Biochemist: The target is an SMI1/KNR4 family protein from Cyanophyceae.

Target sequence: MESINEQITRISEKLGRVATCTPSNVFGVEGHRFLLHQPLEVPDVERFEAKYQVKLPVGYRAFITQVANGGAGPAYGMFSLECALRCRLTESPIDVVPDDILKFPFQHTSADNPARDDEVIAMFEQADPGEITLDELDKYQLYLLYLSAGTLALCHEGCGYLHRLVVSGPTRGQMWLDGEVSEQGYYPLGVSFLEWYEKWLDDVIAGGRGTWWFNA

Starting minibinder: MFDFFDMSEEQREEVIKNLRKAFGGDEDLFEIALDLVESGPNISELEEKLEEAKEKVKGSKNKRFAYLVVNLARRFITFLKLYEEEFGGDDDDE

The two are predicted to dock like this:
């Protein structure tokens, strides 16, 4: 049975191999160029966890303290913990997120489309053109914001689609595709964080573009 | 100079495919979404296009899809700002 330490060691070895080859055909490589951001110190992660009242999934926590706090990774690159927190659908400045955004649980347990809240949709469909009130707009914005509750956005795959790690709720520790921008809803990627990262890395090492999730 | 939206042909085709899934039922909204995606990495230009898109969608018969166009622009602007914070620095990082 493989430990997290064994998986972290294997991922680090694979990253070393890729860094010496620097393949140019990898989706999104132009930005991160296989560079790793400096890992966080454990006390910094502890302060983050205390502030947002969460415990980060152990594989992700191990990766960002031992390997990298963002950098090389799937799609356009992996966000640091700080940026992963702030990547939300909001009109507000991206520097300001609610204190409860991570502790409030991500509710999805399947590929059901939560953006199809019939009550919210009916509100917009019943309003006359040009008569949407500020209250209705605020309610919709708040609804969209809290659909992403309990998650960290680890990367952007293009066209407004994100890969999110669940940190609170029934699917804690799982990676999900966020297709809310197009009303496709949230879809489970079926992998933990370390599996998600390593699948990308294995595809790259095999000469692929690093886009395994497009067919998942 | 960083060109964040300088996409390969394959990347561009995948983006267009996703946009057609999202907005293909309303050609006016699809064209606005495509224009936003093809605007390149200039945050000030994207913010201007977001404001123009908000004005154009006010006349749309489908308010839900109008708000989806705005959400697309917000995601791109948010992503670009965070991406520059994470990766947009000097190319000489060690």

Structural biologist: All structures and outcomes here are a model's predictions, plausible but unconfirmed by experiment.

Biochemist: What happens with threonine in place of the binder's Phe79?

Structural biologist: That phenylalanine, in helix 4, lies against the target's Tyr76, Phe79 and His156. The mutant scores above the starting design and becomes the reference, the design that further swaps build on and are compared with. Threonine keeps only the His156 contact, so the ring may have been too bulky here.

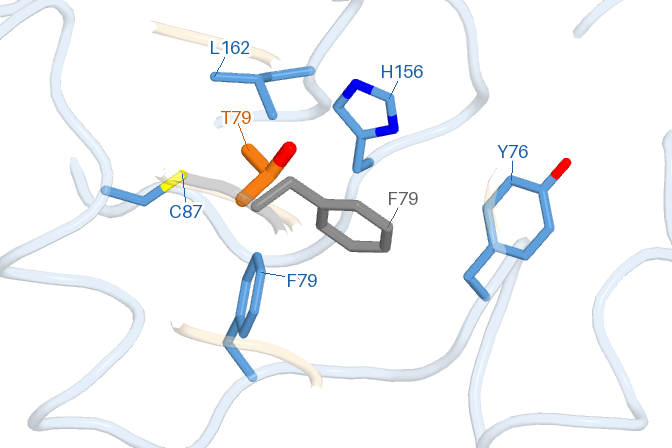
Threonine (orange) in place of binder Phe79 (gray), with target residues including Tyr76, Phe79 and His156 in blue. Dashes in these pictures mark polar contacts in a single prediction; the description keeps to bonds found in a majority of the models.

Biochemist: And histidine in place of Tyr83?

Structural biologist: This helix 4 tyrosine rests on target Tyr76. Predicted affinity is about unchanged, so the reference stays. Histidine keeps that contact and hydrogen-bonds to target His156, suggesting that either ring can serve.

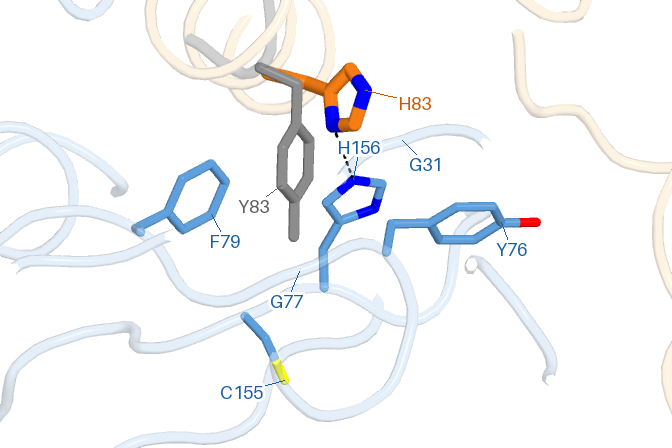
Histidine in place of Tyr83, with target Tyr76 and His156.

Biochemist: What about tyrosine in place of Phe23?

Structural biologist: Phe23, in helix 1, has no consistent contact with the target. The swap is predicted to be tolerated, but is not kept. Tyrosine only grazes target Val181, so its hydroxyl probably has little to offer.

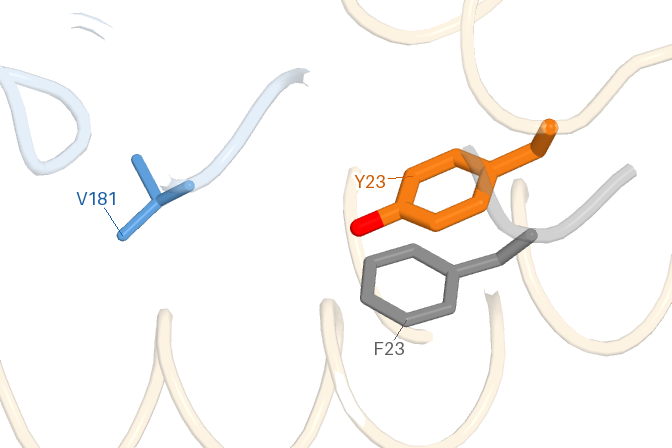
Tyrosine in place of Phe23, with target Val181.

Biochemist: How does aspartate in place of Thr78 fare?

Structural biologist: Thr78, in helix 4, sits against target Ile94. This mutant scores below the reference and is dropped. Aspartate loses that contact and only brushes target Thr90 and Glu91. A short acid may be poorly placed so near the negative charge of Glu91.

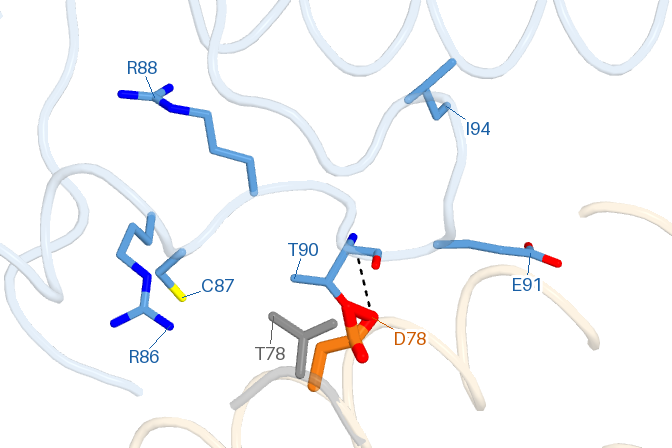
Aspartate in place of Thr78, with target Thr90, Glu91 and Ile94.

Biochemist: And aspartate in place of Glu85?

Structural biologist: Glu85 forms a salt bridge from helix 4 to target Arg86. Predicted affinity decreases, so glutamate stays. Aspartate has the same charge but hardly reaches the arginine; being one methylene shorter probably costs it the bridge.

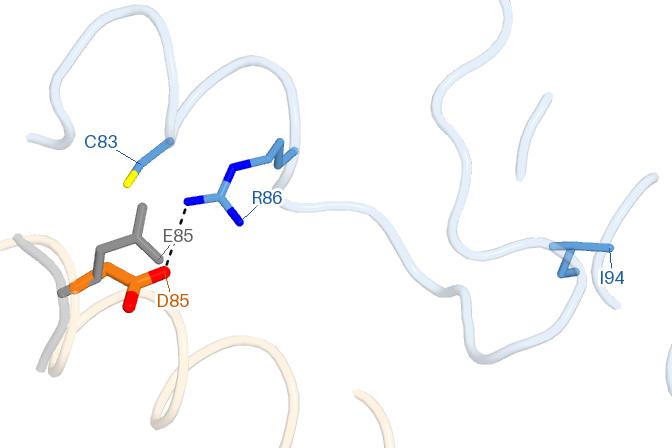
Aspartate in place of Glu85, with target Cys83 and Arg86.

Biochemist: What about leucine in place of Phe4, together with arginine in place of Leu68?

Structural biologist: Phe4, in the binder's N-terminal loop, touches target Cys159, while Leu68 in helix 4 meets target Tyr140 and Glu183. The pair scores about level with the reference and is not kept. Leu4 contacts target Tyr76 and His156 and makes a backbone hydrogen bond with Cys159. Arg68 skims the surface without forming a salt bridge to target Glu183. Both swaps could be neutral, or their effects could cancel.

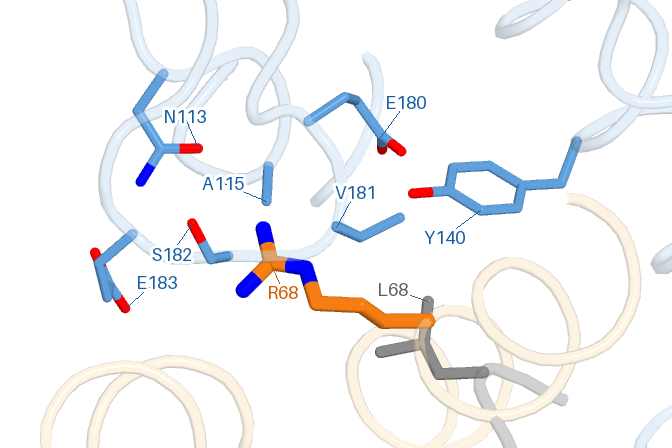
Arginine in place of Leu68, with target Tyr140, Glu180 and Glu183.

Biochemist: What does lysine in place of Arg64 do?

Structural biologist: This helix 4 arginine pairs with target Glu183 but also lies near the positive charge of target Arg116. There is no clear predicted gain or loss, and arginine stays. Lysine has no steady partner, so losing an attraction and a repulsion together may even out.

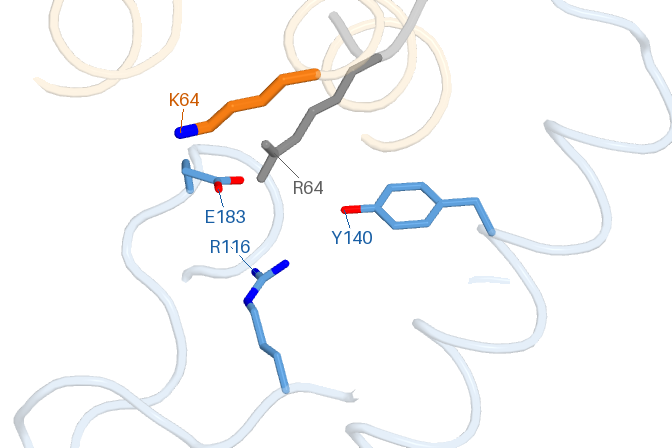
Lysine in place of Arg64, with target Arg116 and Glu183.

Biochemist: And asparagine in place of Arg75?

Structural biologist: From helix 4, Arg75 contacts target Leu89, Gly160, Leu162 and Val181. It also hydrogen-bonds to the Gly160 backbone and forms a salt bridge with target Asp178, close to the like charge of target Arg164. Predicted affinity holds roughly steady, leaving the reference unchanged. Asparagine retains the Leu89 and Gly160 interactions and hydrogen-bonds to target His156. That bond, with less repulsion, may offset the lost bridge and packing.

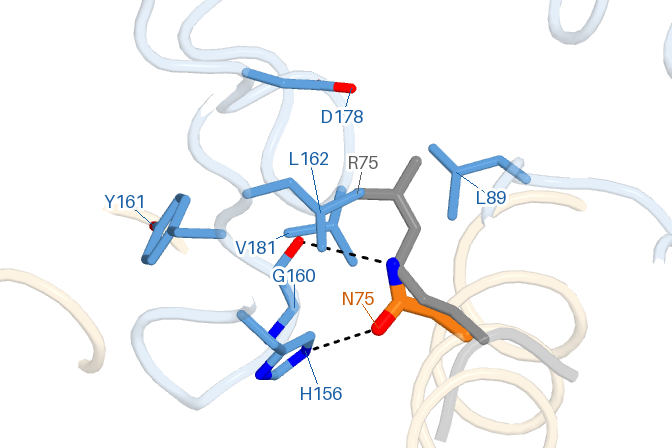
Asparagine in place of Arg75, with target Leu89, His156, Gly160 and Asp178.

Biochemist: How about tyrosine in place of Met1?

Structural biologist: The binder's first residue touches target Gly31. The mutant scores about the same and is set aside. Tyrosine makes only glancing contact with target Tyr76, perhaps because the chain end is too mobile to seat a ring.

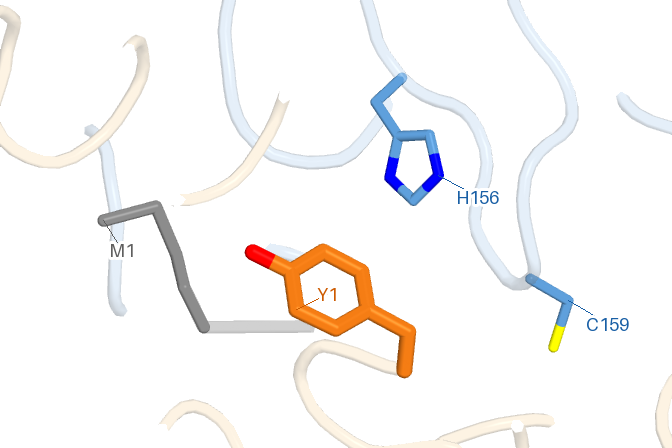
Tyrosine in place of Met1, with the old binder overlaid on the new pose and target His156 and Cys159 drawn.

Biochemist: And asparagine in place of Phe2?

Structural biologist: Phe2, in the same loop, lies against target Tyr76 and His156. The swap is predicted to be tolerated, though it is not carried forward. Asparagine makes no lasting target contact, which suggests that the phenyl ring's packing contributes little overall.

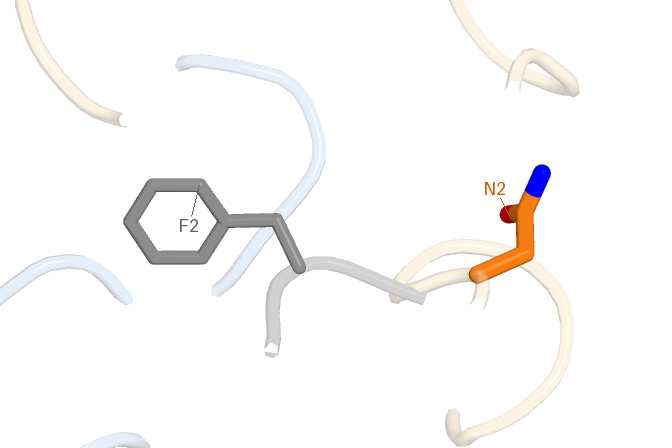
Asparagine in place of Phe2, with the old binder overlaid on the new pose and no target residue near enough to draw.

Biochemist: What about tyrosine in place of Phe2?

Structural biologist: The starting point is again the ring against target Tyr76 and His156. Predicted affinity increases, and this mutant becomes the reference. Tyrosine itself only grazes target Glu30 and Tyr76, but binder Met1 now meets Tyr76, the backbone of binder Asp3 hydrogen-bonds to it, and binder Asp6 touches target Phe27. The benefit may come from the loop settling differently.

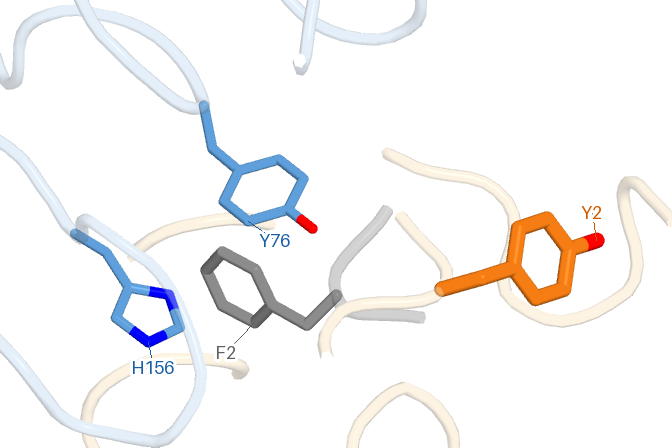
Tyrosine in place of Phe2, with target Tyr76 and His156.

Biochemist: What comes of methionine in place of Phe76, with glutamate in place of Thr78?

Structural biologist: Both are in helix 4. Phe76 contacts target Cys159, and in this reference Thr78 only brushes target Arg86, Arg88 and Glu91. The pair is predicted to be advantageous, and both swaps enter the reference. Methionine keeps the Cys159 contact, while glutamate hydrogen-bonds to target Thr90. Glutamate may reach a partner that aspartate could not, and flexible methionine may fit more easily, but neither can be credited alone.

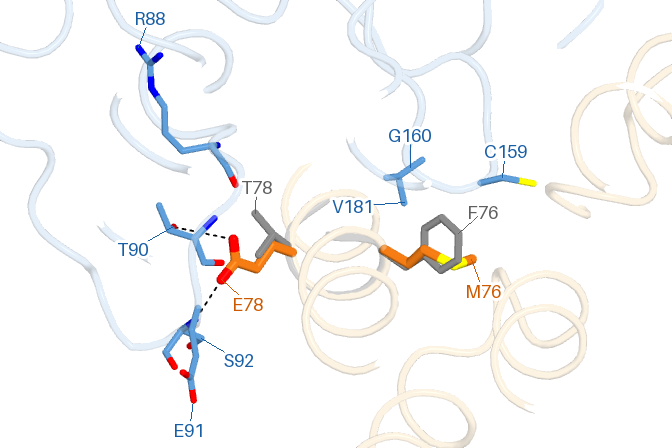
Methionine in place of Phe76 and glutamate in place of Thr78, with target Thr90, Glu91 and Cys159.

Biochemist: And lysine in place of Tyr67, with threonine in place of Arg75?

Structural biologist: Tyr67, in helix 4, nestles among target Phe124, Ile132 and Tyr140 and hydrogen-bonds to target Glu136. Arg75 still has its contacts around target Gly160 and its bridge to Asp178. The result is a large predicted loss, and neither swap is kept. The binder shifts its pose, lysine touches only target Pro129, and threonine retains target Leu89, Gly160 and Val181 without the polar bonds. Since asparagine is tolerated at 75, losing the aromatic ring is the likelier cause, though threonine could contribute.

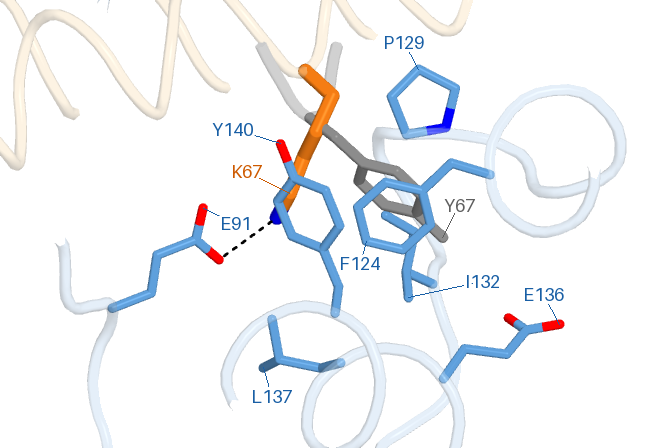
Lysine in place of Tyr67, with target Phe124, Pro129, Ile132, Glu136 and Tyr140.

Biochemist: How does isoleucine in place of Val37 do?

Structural biologist: Val37, in helix 2, rests against target Cys159. The mutant scores far below the reference and is discarded. Isoleucine still touches Cys159, but binder Asp3 loses its packing and hydrogen bond there, and binder Asp6 loses a hydrogen bond to target Tyr76. The extra carbon may displace the binder's N-terminal loop.

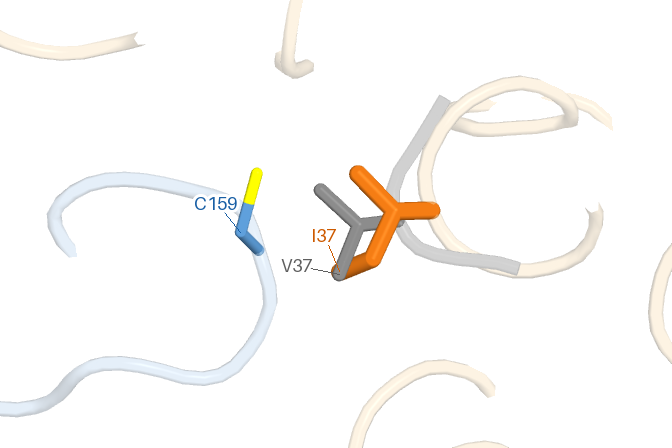
Isoleucine in place of Val37, with target Cys159.

Biochemist: And leucine in place of Val37?

Structural biologist: Compared with valine against target Cys159, this is a predicted loss, though a smaller one than with isoleucine, and valine stays. Leucine also touches Cys159, but binder Asp3 loses its hydrogen bonds to that residue and to target Tyr76, and binder Met1 leaves Tyr76. Both larger side chains disturb the loop's contacts, which suggests that space is limited.

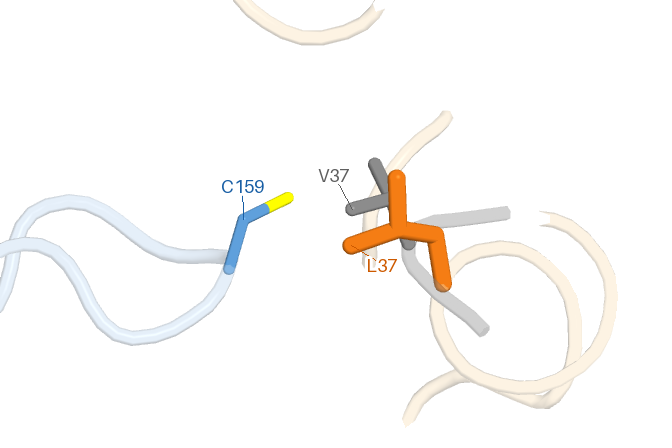
Leucine in place of Val37, with target Cys159.

Biochemist: Which design comes out best overall?

Structural biologist: The one carrying Tyr2, Met76, Glu78 and Thr79. It scores far above the starting design, and its interface is predicted with confidence.

Final sequence: MYDFFDMSEEQREEVIKNLRKAFGGDEDLFEIALDLVESGPNISELEEKLEEAKEKVKGSKNKRFAYLVVNLARRMIETLKLYEEEFGGDDDDE

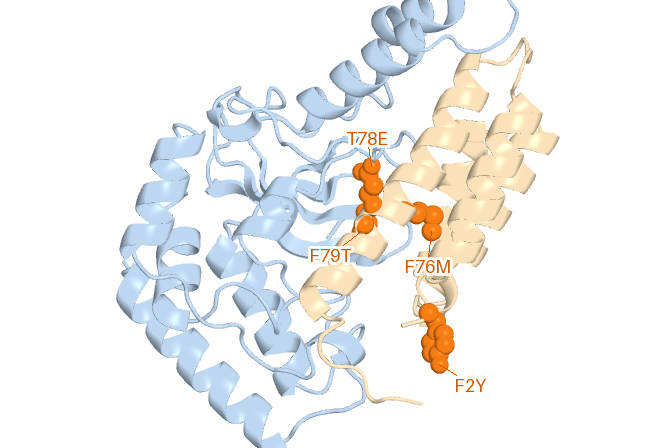
The final complex, with the target pale blue, the binder pale orange and side chains that differ from the start as orange spheres.

Biochemist: So what does this target want from a binder?

Structural biologist: The predictions favor an interface carried by binder helix 4. That means an aromatic Tyr67 against the target's Phe124, Ile132 and Tyr140, threonine over phenylalanine at 79, and a glutamate at 85, long enough to reach target Arg86. Methionine at 76 and glutamate at 78 are favored as a pair. Binder Leu82, Glu86 and Phe87 also make broad contacts, although no swap tests them.

Around target Tyr76 and Cys159, the predictions favor a closely seated N-terminal loop with tyrosine at 2, and a compact valine at 37. Binder positions 1, 23, 64, 75 and 83 each tolerate an alternative without gaining from it. The changes to avoid, as modelled, are aspartate at 78 or 85, a larger aliphatic side chain at 37, and lysine at 67 combined with threonine at 75.